Q: The target is an Mth938-like domain-containing protein from Alphaproteobacteria: MRALAWRDAPAVDALTVAHLGDLFDLEIQPEFLLVGTGAGLRQPPRAFVRELEGRGIGVEAMDSRAAARAWGVLRAEDRWIVAALMPLV

The starting binder is a nanobody: EVQLVESGGGLVQPGGSLRLSCAASKFTIKYYTMSWVRQAPGKGLEWIGRITRRGTTNYNPSLESLVTISRDNSKNTLYLQMNSLRAEDTATYYCARVFLYAPPGSTDAAYWGQGTTVTVSS

A model of the two together, with the target as the first chain:
Amino acid sequence: MRALAWRDAPAVDALTVAHLGDLFDLEIQPEFLLVGTGAGLRQPPRAFVRELEGRGIGVEAMDSRAAARAWGVLRAEDRWIVAALMPLV
Amino acid sequence: EVQLVESGGGLVQPGGSLRLSCAASKFTIKYYTMSWVRQAPGKGLEWIGRITRRGTTNYNPSLESLVTISRDNSKNTLYLQMNSLRAEDTATYYCARVFLYAPPGSTDAAYWGQGTTVTVSS
Repeated sequence: MRALAWRDAPAVDALTVAHLGDLFDLEIQPEFLLVGTGAGLRQPPRAFVRELEGRGIGVEAMDSRAAARAWGVLRAEDRWIVAALMPLV
Repeated sequence: EVQLVESGGGLVQPGGSLRLSCAASKFTIKYYTMSWVRQAPGKGLEWIGRITRRGTTNYNPSLESLVTISRDNSKNTLYLQMNSLRAEDTATYYCARVFLYAPPGSTDAAYWGQGTTVTVSS
């Protein structure tokens, strides 16, 4: 399983697939991208979600604290997902 | 913003059948696990079942013979078929997009619809 932790995160409403860098440079595409949106839940742009869905990848957004807890659970279950986490501040 | 809108509820007689619909917008349901949950008057939430992204269904064992969950990905719509309805099936029925980590049987969900009311009465 693979994760990106942004040090200088883009604003959630300006998020694009380019901001993910090489996170999806993988042999096997993951089922989901788990997005931590910082201190509170903010919805990623529809275009961002549509592009990933077009690749067969679901997008789950939650605040970054919730995302980190979910990541721990999913990692323990050996699920094929990737994560991108914005800082809490 | 993600929205789920249930419809198809109403008054049905005991022994009757009903199909509920859940129209989803701002996401593509085929890539997510979706569930149906109901709440009878004065009661807690009762999980009905789910359908996963691969199309696998799991049902509450007490309802398994009476319900079928399906979807039409071209209409971005989730369905609940209910048969042999009884007075105890009177409830508000919700569709939900469940959290990625939620196990079968969970009523914990990321997004909820407003619900549609089914009343089973003679």

A: All the structures here are computed, so every effect on binding is a prediction, not a measurement.

Q: Numbering each chain sequentially, the binder's Phe99 sits in CDR3 and grazes target Glu60 and Met62. Is F99L a favourable change for binding?

A: It is predicted to be about neutral, so the starting design remains the running best. Leu99 only brushes Glu60, while binder Arg97 gains a salt bridge to that glutamate. Neither hydrophobic side chain seems to contribute much at position 99.

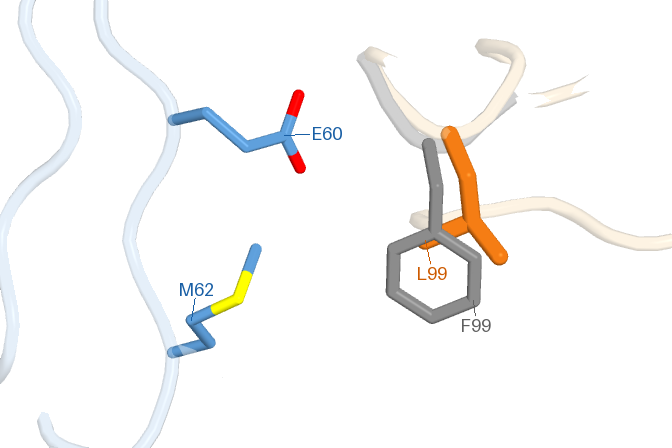
F99L beside target Glu60 and Met62, with the old side chain gray, the new one orange and target residues blue. Only one of the repeated predictions is pictured each time, with dashes for its possible hydrogen bonds; the text goes by what most predictions agree on, which may be fewer bonds.

Q: Binder Tyr31, in CDR1, lies against target Glu53 and Gly56 and hydrogen-bonds to the Glu53 backbone, while Phe99 has its light contacts. Y31L/F99R: keep or toss?

A: Keep; predicted binding improves greatly, and this mutant becomes the running best. Leu31 retains the packing without the hydrogen bond, Arg99 just reaches target Glu60, and binder Arg54 gains a salt bridge to target Glu31. Leucine may fit better, and arginine may suit the acidic surroundings, but this mutant cannot separate their effects.

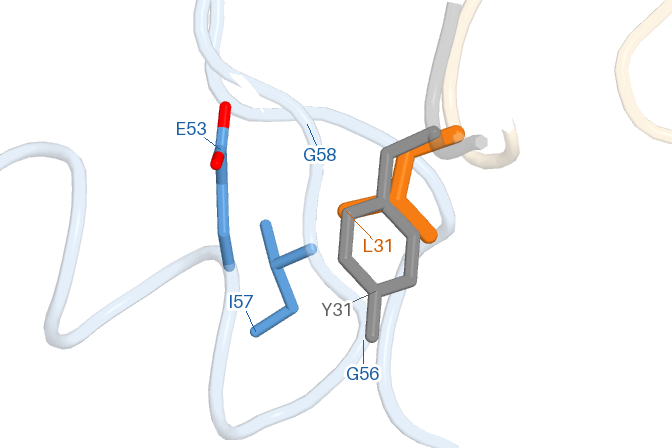
Y31L with target Glu53, Gly56, Ile57 and Gly58.

Q: Phe27, in the binder's CDR1, makes faint contact with target Arg46 and Glu53. Does F27Y tighten or loosen the modelled complex?

A: It loosens it, so Phe27 stays. Tyr27 skims Glu53 and no longer reaches Arg46. Such marginal contacts do not explain why an added hydroxyl hurts.

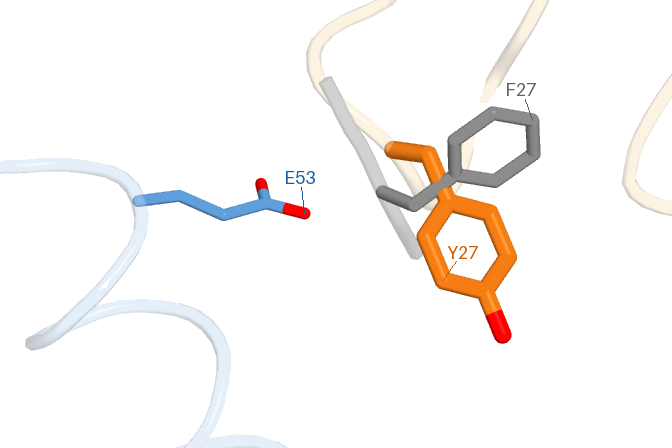
F27Y near target Glu53.

Q: Binder Lys26, also in CDR1, rests against target Arg46. Could you say whether K26E is favourable?

A: The prediction is neither favourable nor harmful, and Lys26 stays. Glu26 keeps the packing and adds a salt bridge to Arg46. Replacing like charges with opposite ones looks attractive, but the cost of drawing charged groups away from water may offset the gain.

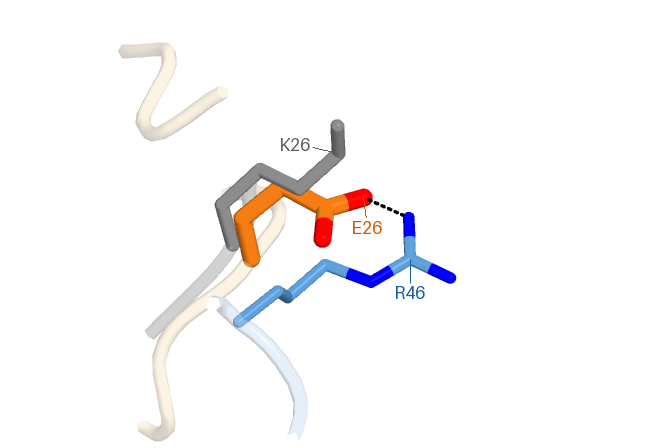
K26E next to target Arg46.

Q: Val98, in the binder's CDR3, has only a glancing contact with target Glu60. Keep or toss V98A?

A: Keep; computed binding improves, and Ala98 joins the running best. Its contact with Glu60 is just as slight, so the contacts offer no explanation. A smaller side chain might let the loop settle more comfortably.

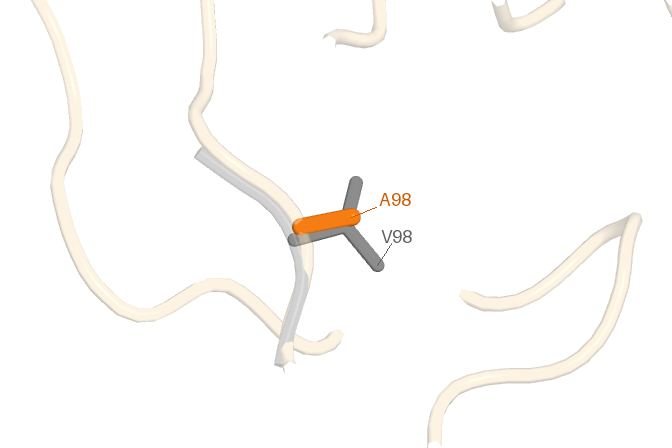
V98A, with no target residue close enough to be drawn.

Q: Binder Leu31 sits against target Glu53 and Gly56. In the model, does L31F make the complex tighter or looser?

A: Looser, so Leu31 is retained. Phenylalanine meets the same target residues. Both side chains are hydrophobic, which suggests that a larger, rigid ring fits this spot less well than leucine does.

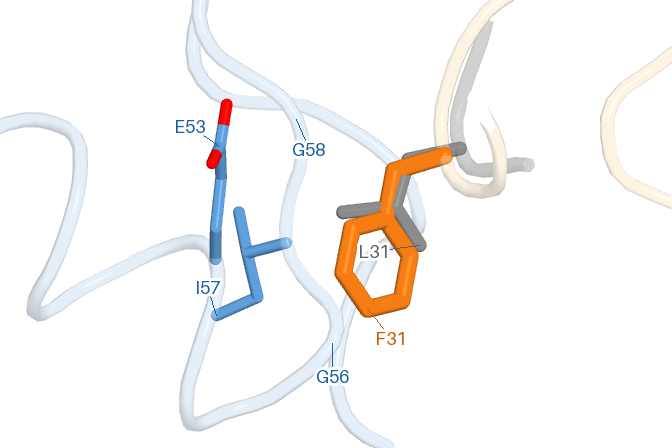
L31F with target Glu53, Gly56, Ile57 and Gly58.

Q: With Ala98 in place, binder Lys26 still leans on target Arg46. Is K26E favourable in this setting?

A: Again it is predicted to be neutral, and it is not carried forward. Glu26 forms the salt bridge to Arg46 here too, so that pairing appears to be worth little in either background.

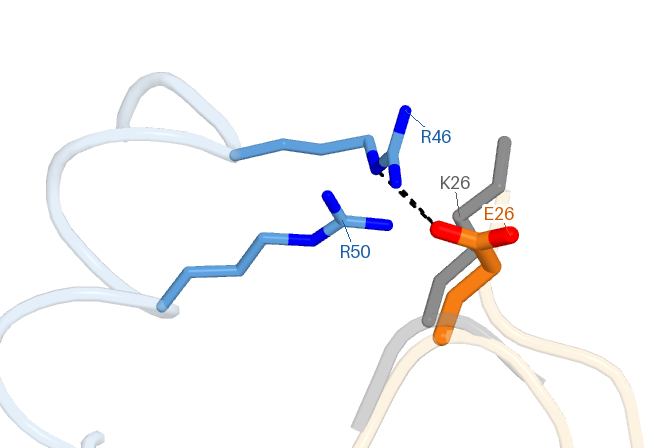
K26E with target Arg46 and Arg50.

Q: K26G/L31Y replaces both the binder's lysine beside target Arg46 and its leucine against target Glu53 and Gly56. Keep or toss, binding-wise?

A: Toss; predicted binding is far worse. Gly26 hardly reaches Arg46, while Tyr31 keeps the packing and restores the hydrogen bond to the Glu53 backbone. A poorly fitting ring would agree with L31F, but glycine may also make the loop too flexible, so neither mutation can take all the blame.

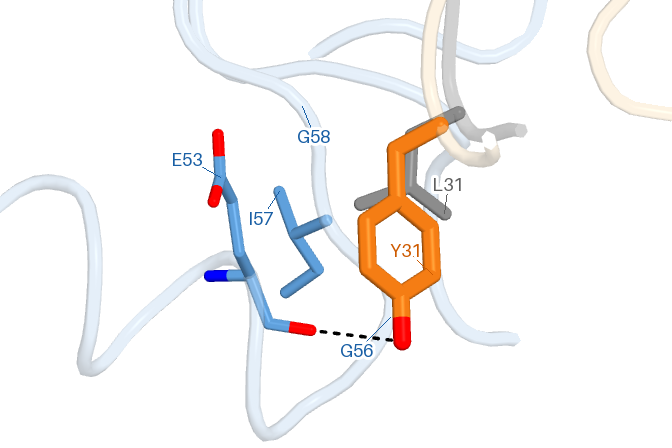
L31Y beside target Glu53, Gly56, Ile57 and Gly58.

Q: In the running best, binder Arg99 now forms a salt bridge with target Glu60. Does R99S tighten or loosen the complex?

A: It loosens the modelled complex, and Arg99 stays. Ser99 only grazes Glu60, and although binder Leu100 gains packing against that glutamate, it does not make up the loss. Arginine's reach and positive charge probably both help here.

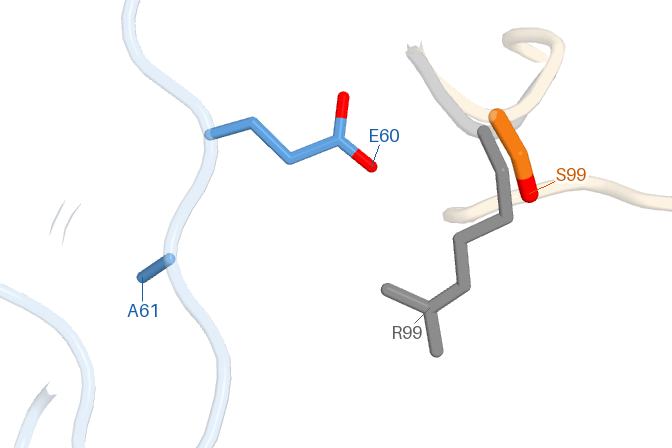
R99S near target Glu60 and Ala61.

Q: Binder Leu100, in CDR3, nestles against target Phe32, Leu74 and Ile81, with backbone hydrogen bonds to Glu60 and Arg79. Is L100P a favourable change?

A: It comes out neutral in the prediction, leaving the running best as it is. Pro100 contacts target Phe32 and Glu60 and keeps the bond to Arg79, but loses the one to Glu60, consistent with proline's missing amide hydrogen. Binder Arg54 and Arg99 lose their salt bridges, Arg97 gains one to Glu60, and binder Tyr32 shifts its packing from target Phe32 to Glu60. These gains and losses may roughly cancel.

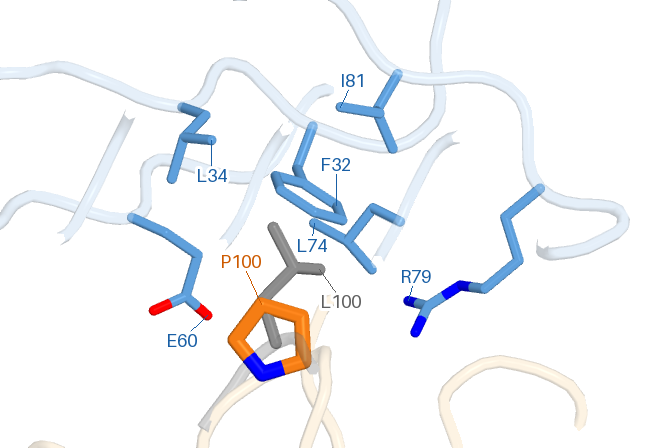
L100P among target Phe32, Leu34, Glu60, Leu74, Arg79 and Ile81.

Q: Its CDR3 neighbour Tyr101 covers target Met62, Ala70 and Leu74. Y101L: keep or toss?

A: Toss; binding is expected to worsen. Leu101 contacts target Ala70, Val73 and Leu74 but misses Met62. The binder also loses the Arg99 salt bridge and the backbone hydrogen bond from Leu100 to target Arg79. The tyrosine ring probably spans this hydrophobic patch better and helps hold the adjoining loop in position.

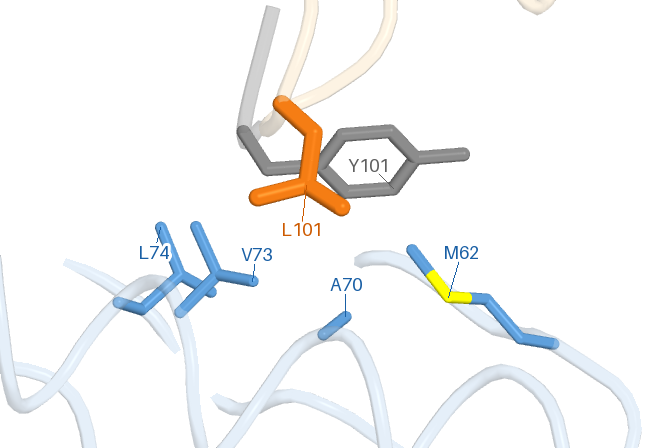
Y101L with target Met62, Ala70, Val73 and Leu74.

Q: Arg53, in the binder's CDR2, lies along target Glu31 and hydrogen-bonds to the backbones of Glu31 and Gly56. Is the modelled complex tighter or looser with R53G?

A: It is looser, so Arg53 remains. Gly53 makes no lasting contact with the target. The likely cost is the loss of a long side chain able to donate hydrogen bonds to separate target loops.

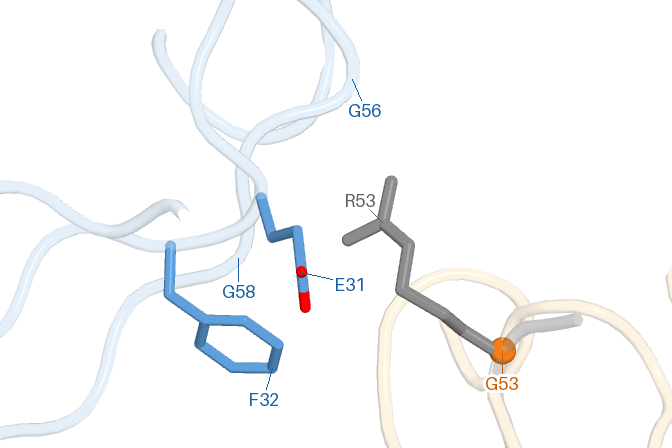
R53G with target Glu31, Phe32, Gly56 and Gly58.

Q: Binder Tyr32, in CDR1, presses against target Phe32, Glu53 and Gly58, and hydrogen-bonds to Glu53 and the Val59 backbone. Is Y32P favourable?

A: No, it is predicted to be strongly unfavourable, and Tyr32 stays. The mutant cannot be placed reliably on the target, so its contacts are unknown. Proline removes the ring and hydroxyl and also constrains the backbone, any of which could contribute.

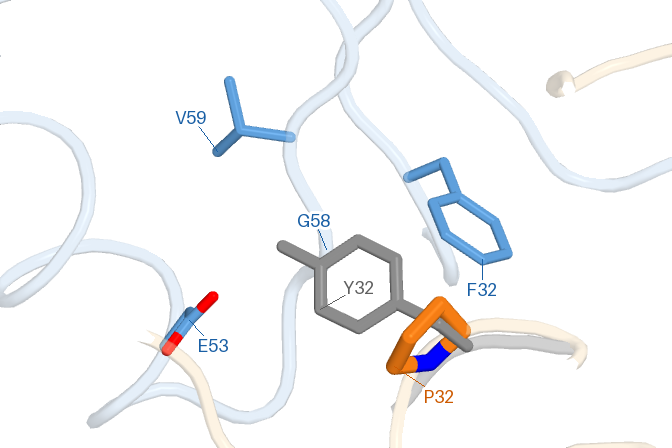
Y32P laid onto the earlier design's pose, with target Phe32, Glu53, Gly58 and Val59.

Q: K26D puts a short acidic side chain where binder Lys26 meets target Arg46. Keep or toss?

A: Either; predicted binding is about the same, so the running best keeps Lys26. Asp26 makes a backbone hydrogen bond with Arg46. Together with K26E, this suggests that the sign of the charge matters little here.

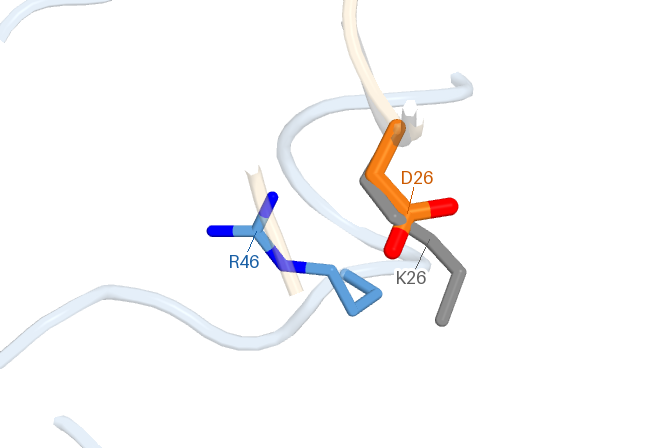
K26D beside target Arg46.

Q: L100V shortens the binder side chain that touches target Phe32, Leu74 and Ile81. Does it tighten or loosen the complex?

A: It tightens the modelled complex, and this mutant becomes the running best. Val100 keeps Phe32 and Leu74, trades Ile81 for packing against Glu60, and preserves the backbone hydrogen bonds to Glu60 and Arg79. Valine branches close to the backbone and may steady it without the disruption that proline brings.

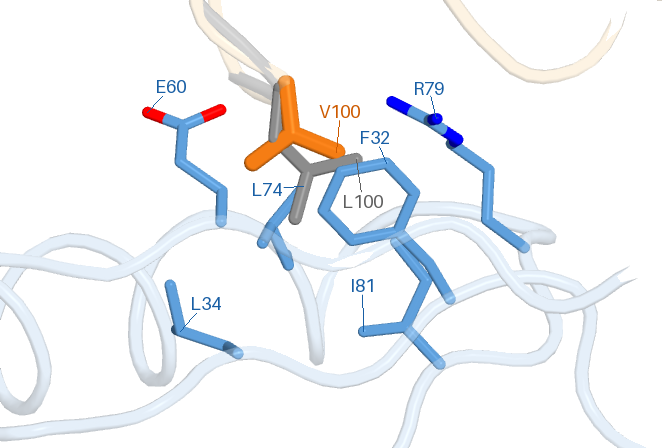
L100V among target Phe32, Leu34, Glu60, Leu74, Arg79 and Ile81.

Q: Binder Leu31 still rests on target Glu53 and Gly56. Would L31E be a favourable change?

A: No, predicted binding is much worse, and Leu31 stays. The new glutamate touches the same residues, while binder Thr28 gains packing against target Glu53 and binder Tyr32 against target Val59. Placing a negative charge beside Glu53 probably costs more than those contacts return.

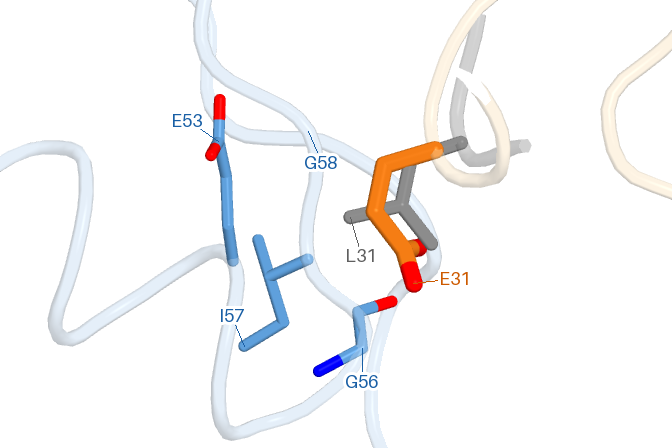
L31E with target Glu53, Gly56, Ile57 and Gly58.

Q: Which design is best overall?

A: The one carrying Y31L/V98A/F99R/L100V, which has a confidently modelled interface and is predicted to bind far better than the start: EVQLVESGGGLVQPGGSLRLSCAASKFTIKLYTMSWVRQAPGKGLEWIGRITRRGTTNYNPSLESLVTISRDNSKNTLYLQMNSLRAEDTATYYCARARVYAPPGSTDAAYWGQGTTVTVSS

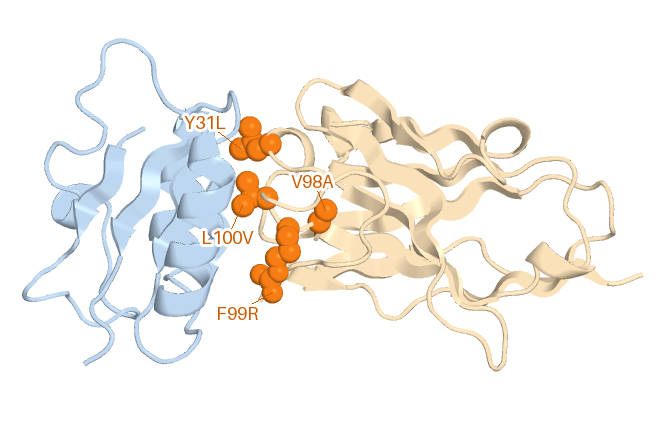
The whole final complex, with the target pale blue, the binder pale orange and the side chains that differ from the start as orange spheres.

Q: What does this target want from a binder?

A: The predictions favour arginines facing its acidic residues and well-fitted nonpolar or aromatic side chains alongside them. In CDR1, they favour Tyr32 for packing and hydrogen bonds around target Glu53 and Val59, supported by Thr28, which also bonds to Glu53. Leucine is the preferred residue at binder position 31. In CDR2, Arg53 bonds to the target backbone, and Arg54 pairs with target Glu31.

In CDR3, they favour a small alanine at 98, arginine at 99 for target Glu60, a compact valine at 100 against target Phe32 and Leu74, and tyrosine at 101 across target Met62, Ala70 and Leu74.

They disfavour an acid or an aromatic ring at binder position 31, proline at 32, tyrosine at 27, and cutting back Arg53, Arg99 or Tyr101. An extra polar contact is not enough on its own, since a salt bridge from position 26 to target Arg46 brings no clear predicted gain.